# A minibinder against phosphopantetheine adenylyltransferase

Target, phosphopantetheine adenylyltransferase from Sulfurimonadaceae: MHKIALYPGTFDPITNGHYDIIERGIRLFDEVIVAVAESRDKRPMFTLEERVEMTKLAVAHLERVRVVGFDNLTVELANTLDATVLIRGLRAVSDFEFELQLGYLNNSLDPKIETVYLMPKLKHAFISSSIVRNLLKFNGKTEHLLPAPVQDVIWSMKSCTLPEATPCT

Starting binder, 81 residues: QSKKEEEEQFKKMIKKGRKVVKKAFKRQEKAEEESDDDDDEDEDIPIIIKFRRDENGKWKAYISLIYYENGKEKEEKVELN

Predicted starting complex, target first:
Amino acid sequence: MHKIALYPGTFDPITNGHYDIIERGIRLFDEVIVAVAESRDKRPMFTLEERVEMTKLAVAHLERVRVVGFDNLTVELANTLDATVLIRGLRAVSDFEFELQLGYLNNSLDPKIETVYLMPKLKHAFISSSIVRNLLKFNGKTEHLLPAPVQDVIWSMKSCTLPEATPCT
Amino acid sequence: QSKKEEEEQFKKMIKKGRKVVKKAFKRQEKAEEESDDDDDEDEDIPIIIKFRRDENGKWKAYISLIYYENGKEKEEKVELN
């Protein structure tokens, strides 16, 4: 049976931790669709279009991986794309309670959809987009945290730290 | 009243699940300690949570670990409720 898995997230930006999970996903499923959420209420650092572009560049060399943006319910998108599995990263035991609640909610909305949790390598477990965003804000080094094409795009975009409210430095 | 019972059942499920997840993290940590090459391919230990209806329509939740032991694939499956 052809199995399509959906990997939803904000990806603001995609990190080596996310990439680790994507690589694991293509070893388990026939196709992985990386679904970049609009996430307006989180006020992401990068626009949806920028995050989709960076994610596409990060996975450009991987076969059986697609990238889409979305702003509806995750289970609705999964149905549209014929994905029967949701992939989630599980970085620590402490994340389990939230992930169980989320999995139950998604299954109650659509019983055909199951959630698979993948643990990144321990060396990638501490990489988070929020740490990356803080480093970018203060011109810190991110080479070891991001896929190389993503790093290149971000530096080409960035001329200052934050918009008008906060000057560079 | 049934809200309170559901919440208590969920807490039991969380407790059982955390034990399985903790075992998975411990297996990954042990494998990395035994390997001097941390950059090589490590064992994938997917954690699978499934919700299913039994023949009577009662929902069940399961958590599974899939790992390798002595070159053979193993599945450790735990019913959460």

The binder's first helix lies across a largely hydrophobic target surface that includes L90, V93, F96, L100 and M119. Its first strand pairs with the target strand running from E114 to L118, and an acidic binder loop faces the target's R24 and R27.

All structures and outcomes here are computed predictions, untested by experiment. Each step makes substitutions in the current lead, initially the starting binder, and is judged against it.

## The first helix and the paired strand

Step 1, E32Y with I49W, is predicted to be deleterious. The binder's E32 hydrogen-bonds to the backbone of target L122, whereas tyrosine only rests against that residue. On the binder strand, tryptophan keeps the target's L100 and Y117 and reaches E99, but gives up F96 and a backbone hydrogen bond with T115. The large ring may fit poorly here.

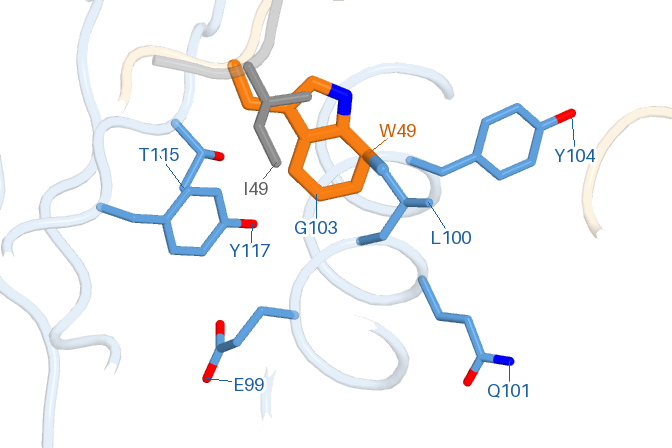
I49W near target E99, L100, T115 and Y117, with the old side chain gray, the new one orange and target residues blue. Throughout, dashed lines are the polar contacts of just the one model drawn; some don't hold up in repeat predictions, and the text doesn't count them.

Step 2 combines Q28Y and E32L, and underperforms in silico. The original side chains hydrogen-bond to the target backbone, Q28 at P120 and E32 at L122. Both replacements simply lean on L122, and the binder's A24 and I45 lose target M119. Hydrophobic contact seems a poor exchange for these polar bonds.

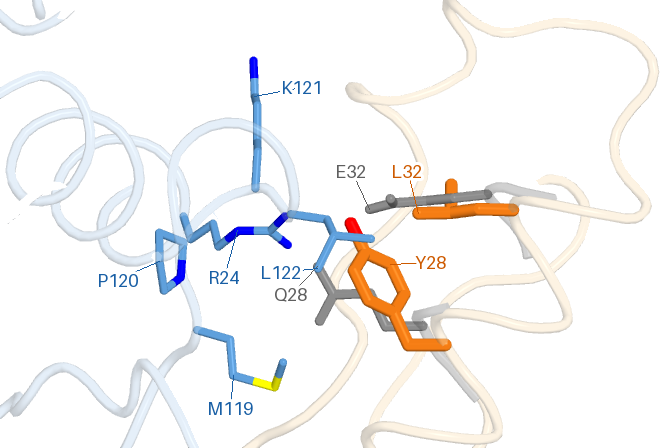
Q28Y and E32L beside target P120, K121 and L122.

In step 3, M13Y and F25L are predicted to diminish binding sharply. No reliable pose emerges, so the new contacts are unknown. In the current lead, M13 only grazes the target's F96 and L100, while F25 spans L90, R91, A92, V93 and M119. Losing that broad aromatic contact is the likelier cause.

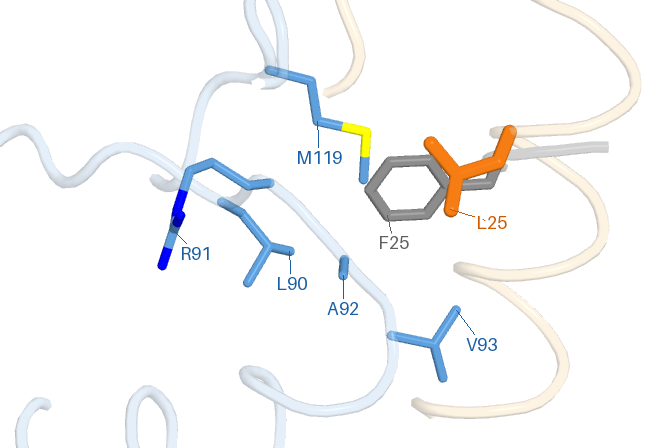
F25L with target L90, R91, A92, V93 and M119.

Step 4 brings I14R and I49H, a pair predicted to be deleterious. Arginine keeps isoleucine's contact with target L100 but loses E97, forming no salt bridge despite the opposite charge. Histidine at binder position 49, like tryptophan, loses the target's F96 and the T115 backbone bond. The starting binder remains the current lead.

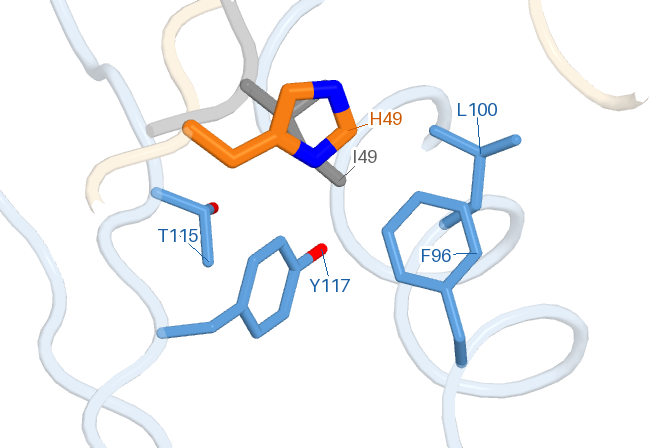
I49H among target F96, L100, T115 and Y117.

## The acidic loop and the hydrophobic patch

The E32Q and E41R substitutions of step 5 are predicted to be neutral and are not kept. Glutamine preserves the hydrogen bond to the target's L122 backbone, suggesting that the bond needs no negative charge. The binder's E41 only brushes target R27, and arginine finds no lasting partner.

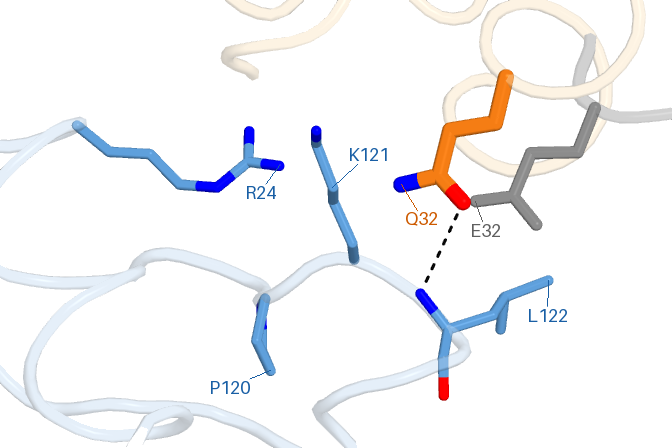
E32Q near target P120, K121 and L122.

Step 6, F25L with D44W, underperforms in silico. Of the target residues under the phenylalanine ring, leucine retains only M119. Tryptophan lies against the target's R24, R27, L28 and L118, but cannot replace aspartate's salt bridges to the two arginines. Either loss could explain the result.

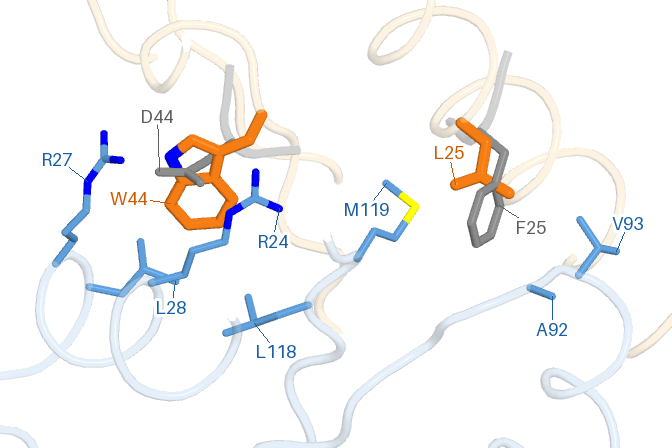
F25L and D44W with target R24, R27, L28, V93, L118 and M119.

For step 7, I14M with F25V, the prediction is a steep drop in binding. The complex cannot be placed with confidence. Methionine is a fairly mild replacement for the isoleucine beside target E97 and L100, so suspicion falls on valine, which is probably too short to cover the patch under binder F25.

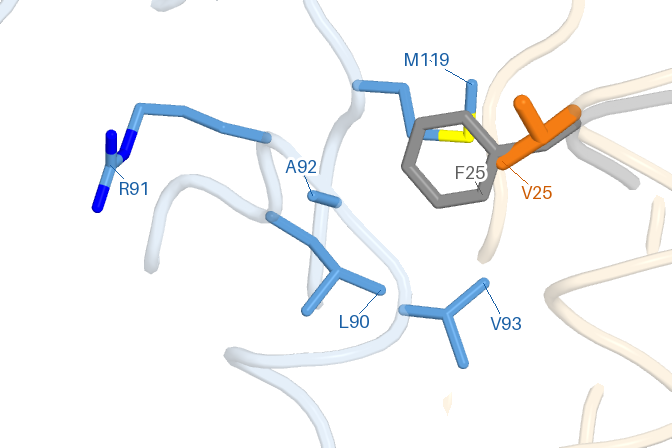
F25V with target L90, R91, A92, V93 and M119.

## The binder's strands

Step 8 introduces P46M and W59L, which are predicted to boost binding. Proline touches target L28, while methionine also reaches V116 and, lacking proline's ring, may let the strand settle more naturally. Leucine keeps tryptophan's contact with target Y104. A salt bridge forms between binder R18 and target E97, and one between binder K50 and target E114 disappears. The substitutions cannot be credited separately, and both enter the current lead.

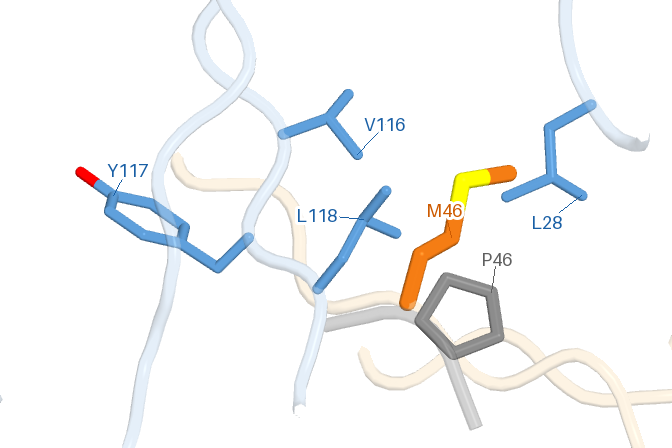
P46M beside target L28, V116, Y117 and L118.

With I49V and S64I, step 9 outperforms the current lead in silico, and both are carried forward. Valine meets the same target residues as isoleucine, F96, L100 and Y117. Binder F51 gains target L100, and the K50 salt bridge to target E114 returns. A compact, β-branched residue may suit this spot better than the rings tried earlier. Binder position 64 has no stable target contact before or after, so any contribution is probably indirect, perhaps through isoleucine's preference for strands.

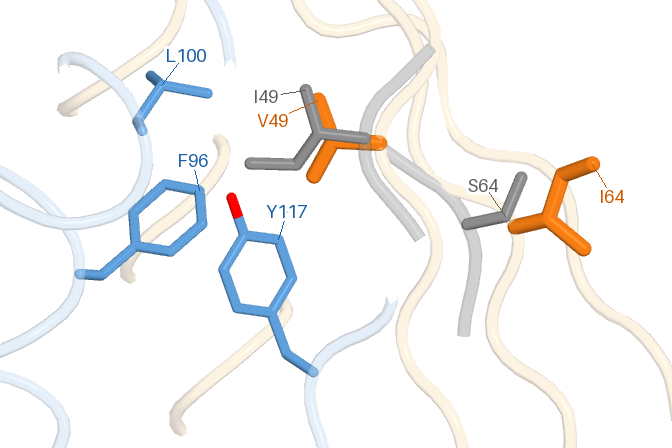
I49V and S64I, with target F96, L100 and Y117.

## The two ends of the interface

Step 10, E32N with L59S, is predicted to be strongly deleterious. Asparagine still touches target L122 but loses K121 and the backbone hydrogen bond, probably because it is shorter than glutamate or glutamine. Serine stays beside target Y104, though it offers that ring far less nonpolar surface than leucine.

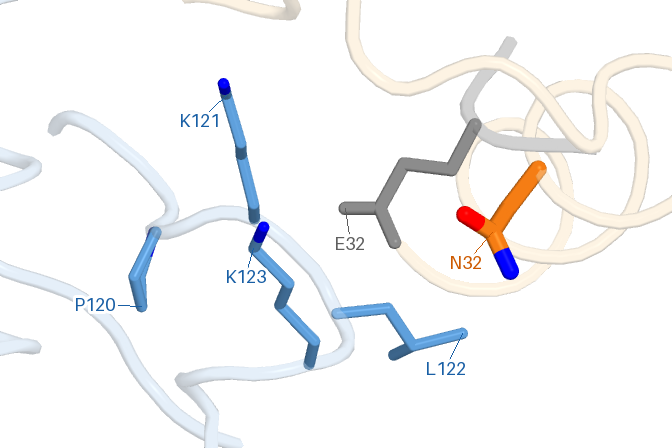
E32N near target P120, K121, L122 and K123.

In step 11, F10E and Q28N underperform by a wide margin in silico. The binder's F10 lies against target L100, Q101 and Y104, while glutamate manages only a faint contact with Q101. Asparagine turns Q28's glancing contacts into one with target M119. Replacing a well-packed ring with a charge looks like the greater cost.

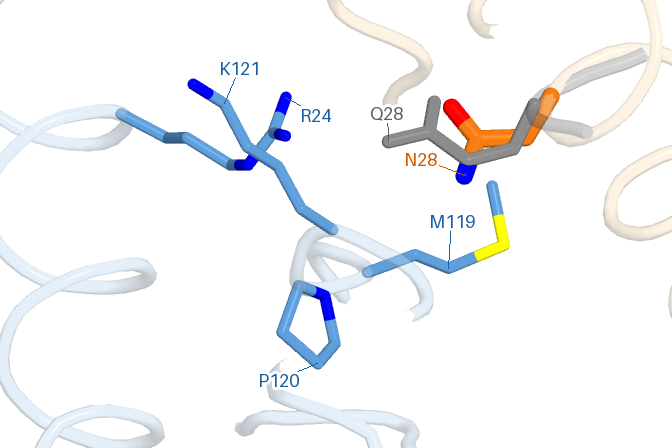
Q28N near target R24, M119, P120 and K121.

## The helix face around M119 and F96

Step 12 pairs A24Y with I47F and is predicted to diminish binding greatly. Alanine sits against target M119, which the much larger tyrosine hardly reaches. Phenylalanine preserves isoleucine's contact and backbone bond with target Y117 and adds M119, but binder V21 loses target L90. Two added rings may crowd the space between helix and strand.

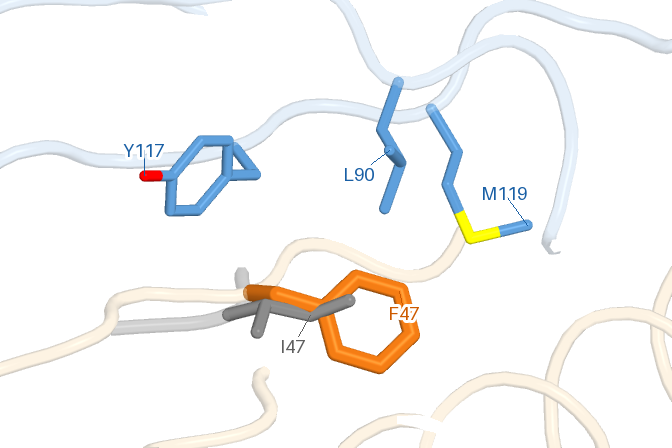
I47F beside target L90, Y117 and M119.

V21Y and F25E, in step 13, are predicted to be highly deleterious. Tyrosine keeps valine's target partners, L90, V93 and F96, adds A92 and M119, and hydrogen-bonds to the A92 backbone. Glutamate retains only M119 from the patch under binder F25. The tyrosine's extra contacts apparently cannot compensate for a charge in place of that ring.

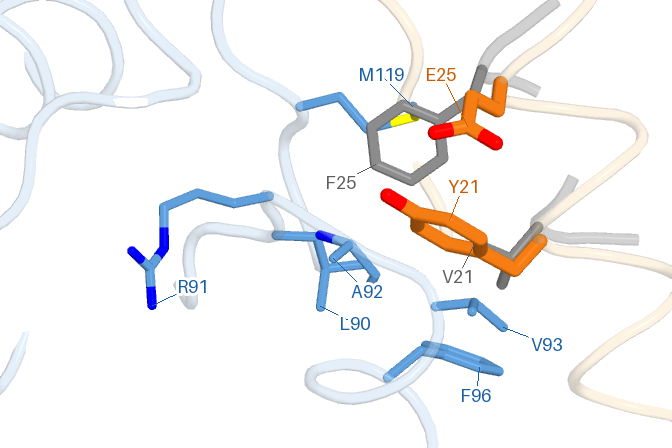
V21Y and F25E with target L90, A92, V93, F96 and M119.

Step 14, E6Q with G17S, underperforms in silico. Glutamine loses E6's marginal contact with target Y104, and binder F10 loses Y104 too. Serine touches target F96 more fully than glycine does, but may place a hydroxyl in unfavorably nonpolar surroundings.

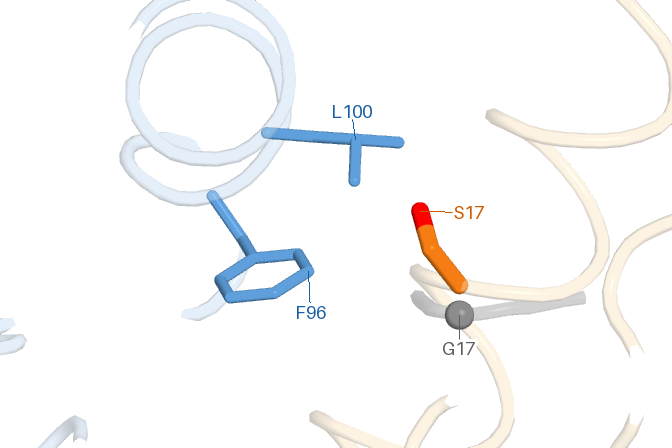
G17S next to target F96 and L100.

A large loss of binding is predicted for step 15, R18M with A24Y. Methionine keeps target V93 and adds F96, but forfeits arginine's salt bridge to E97. Tyrosine loses alanine's contact with target M119, and binder V21 parts from target L90 and V93. As in step 12, bulk at binder position 24 may be lifting the helix away.

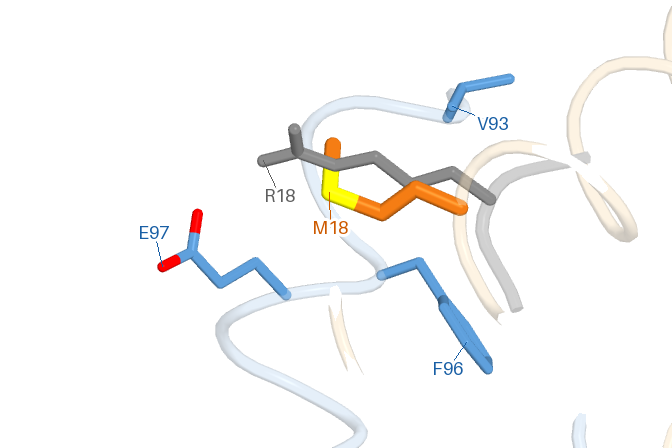
R18M near target V93, F96 and E97.

Step 16, G17I with I47V, is predicted to be severely deleterious, and the pose shifts. The new isoleucine meets target F96 and L100, where glycine only skims F96. Valine touches target M119 but loses Y117, including the backbone hydrogen bond, and binder V21 leaves target L90 and V93. Together with step 14, this suggests little room for a side chain at binder position 17.

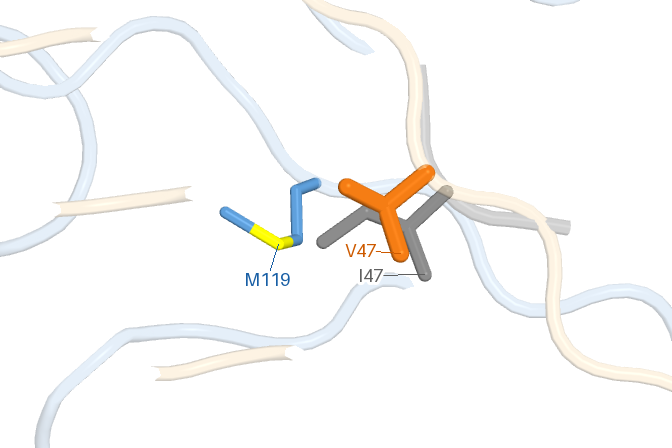
I47V near target M119, with the old binder laid onto the new pose.

## Along the strand toward Y104

Step 17 makes V21M and F51Y, and falls far below the current lead in silico. Methionine retains the target's L90, V93 and F96. Tyrosine retains L100, G103, Y104 and N107, adding hydrogen bonds to the target backbone at L100 and Y104. Binder A24 loses target M119 and binder D44 loses target L28, but the contacts do not readily explain so large a drop.

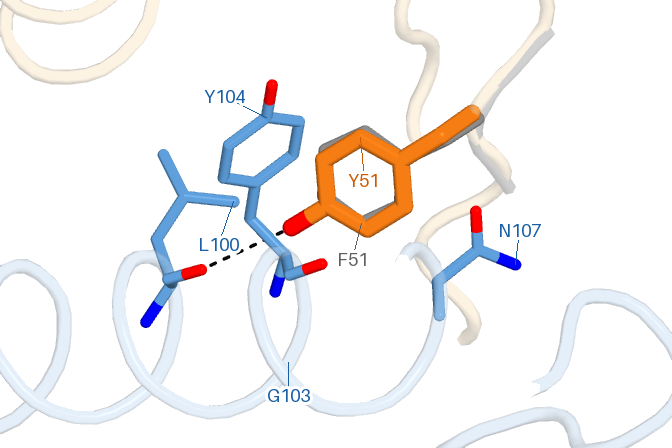
F51Y against target L100, G103, Y104 and N107.

In step 18, I48Y and R53Y are predicted to diminish binding markedly. Tyrosine at binder position 48 touches target V116, as isoleucine does. The other tyrosine loses R53's hydrogen bond to target Y104 and finds no stable contact, while binder F10 also loses Y104. A weaker hold on that ring is a plausible cause.

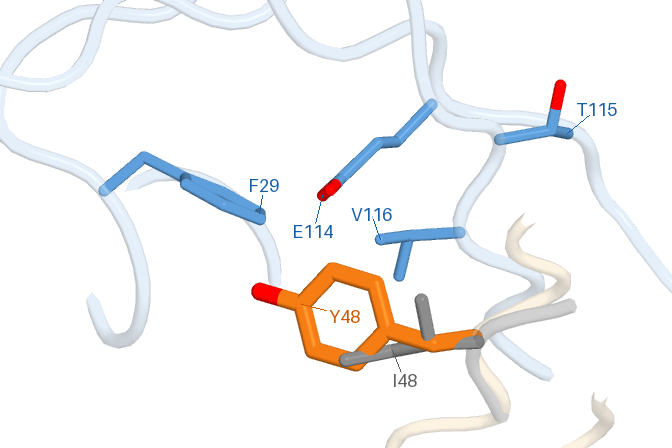
I48Y near target F29, E114, T115 and V116.

## What the target wants from a binder

The best design comes from step 9 and carries P46M, I49V, W59L and S64I. It far outperforms the starting binder in silico, and its interface is predicted with confidence.

Final binder: QSKKEEEEQFKKMIKKGRKVVKKAFKRQEKAEEESDDDDDEDEDIMIIVKFRRDENGKLKAYIILIYYENGKEKEEKVELN

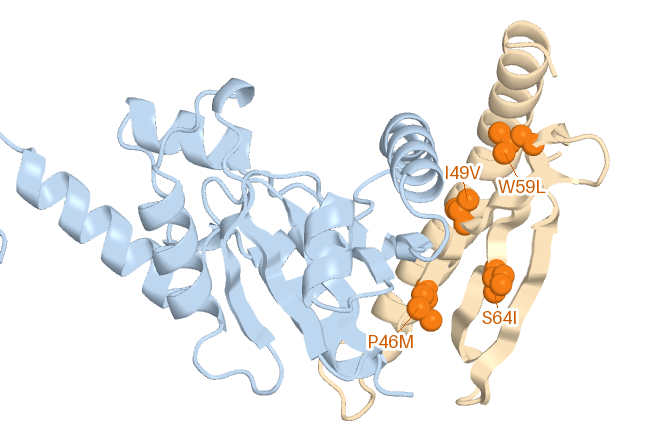
The final complex, with the target pale blue, the binder pale orange and side chains that differ from the start as orange spheres.

Because substitutions come in pairs, preferences at single positions are inferences. On the binder helix, the predictions favor an aromatic F25 over the target's L90 to V93 and M119, and F10 against L100, Q101 and Y104. Between these anchors they favor small binder residues: G17, V21 and A24.

Along the binder strand, they favor nonpolar side chains of moderate size: M46 and I48 against target V116, I47 backbone-paired with Y117, and V49 against F96, L100 and Y117. Binder F51 and L59 provide nonpolar cover for target Y104, and R53 hydrogen-bonds to it.

Around this core, the predictions favor complementary charges, with binder R18 and K50 facing target E97 and E114, and binder D42 and D44 facing the basic group of R24, R27 and K121. Binder position 32 suits glutamate or glutamine, both long enough to bond to the target's L122 backbone.

The predictions disfavor shrinking or charging the aromatic anchors, adding bulk at binder positions 17, 24 or 49, and trading hydrogen bonds or salt bridges for hydrophobic contact. Extra contacts alone are a poor guide, since several designs that gain them are predicted to bind much less well.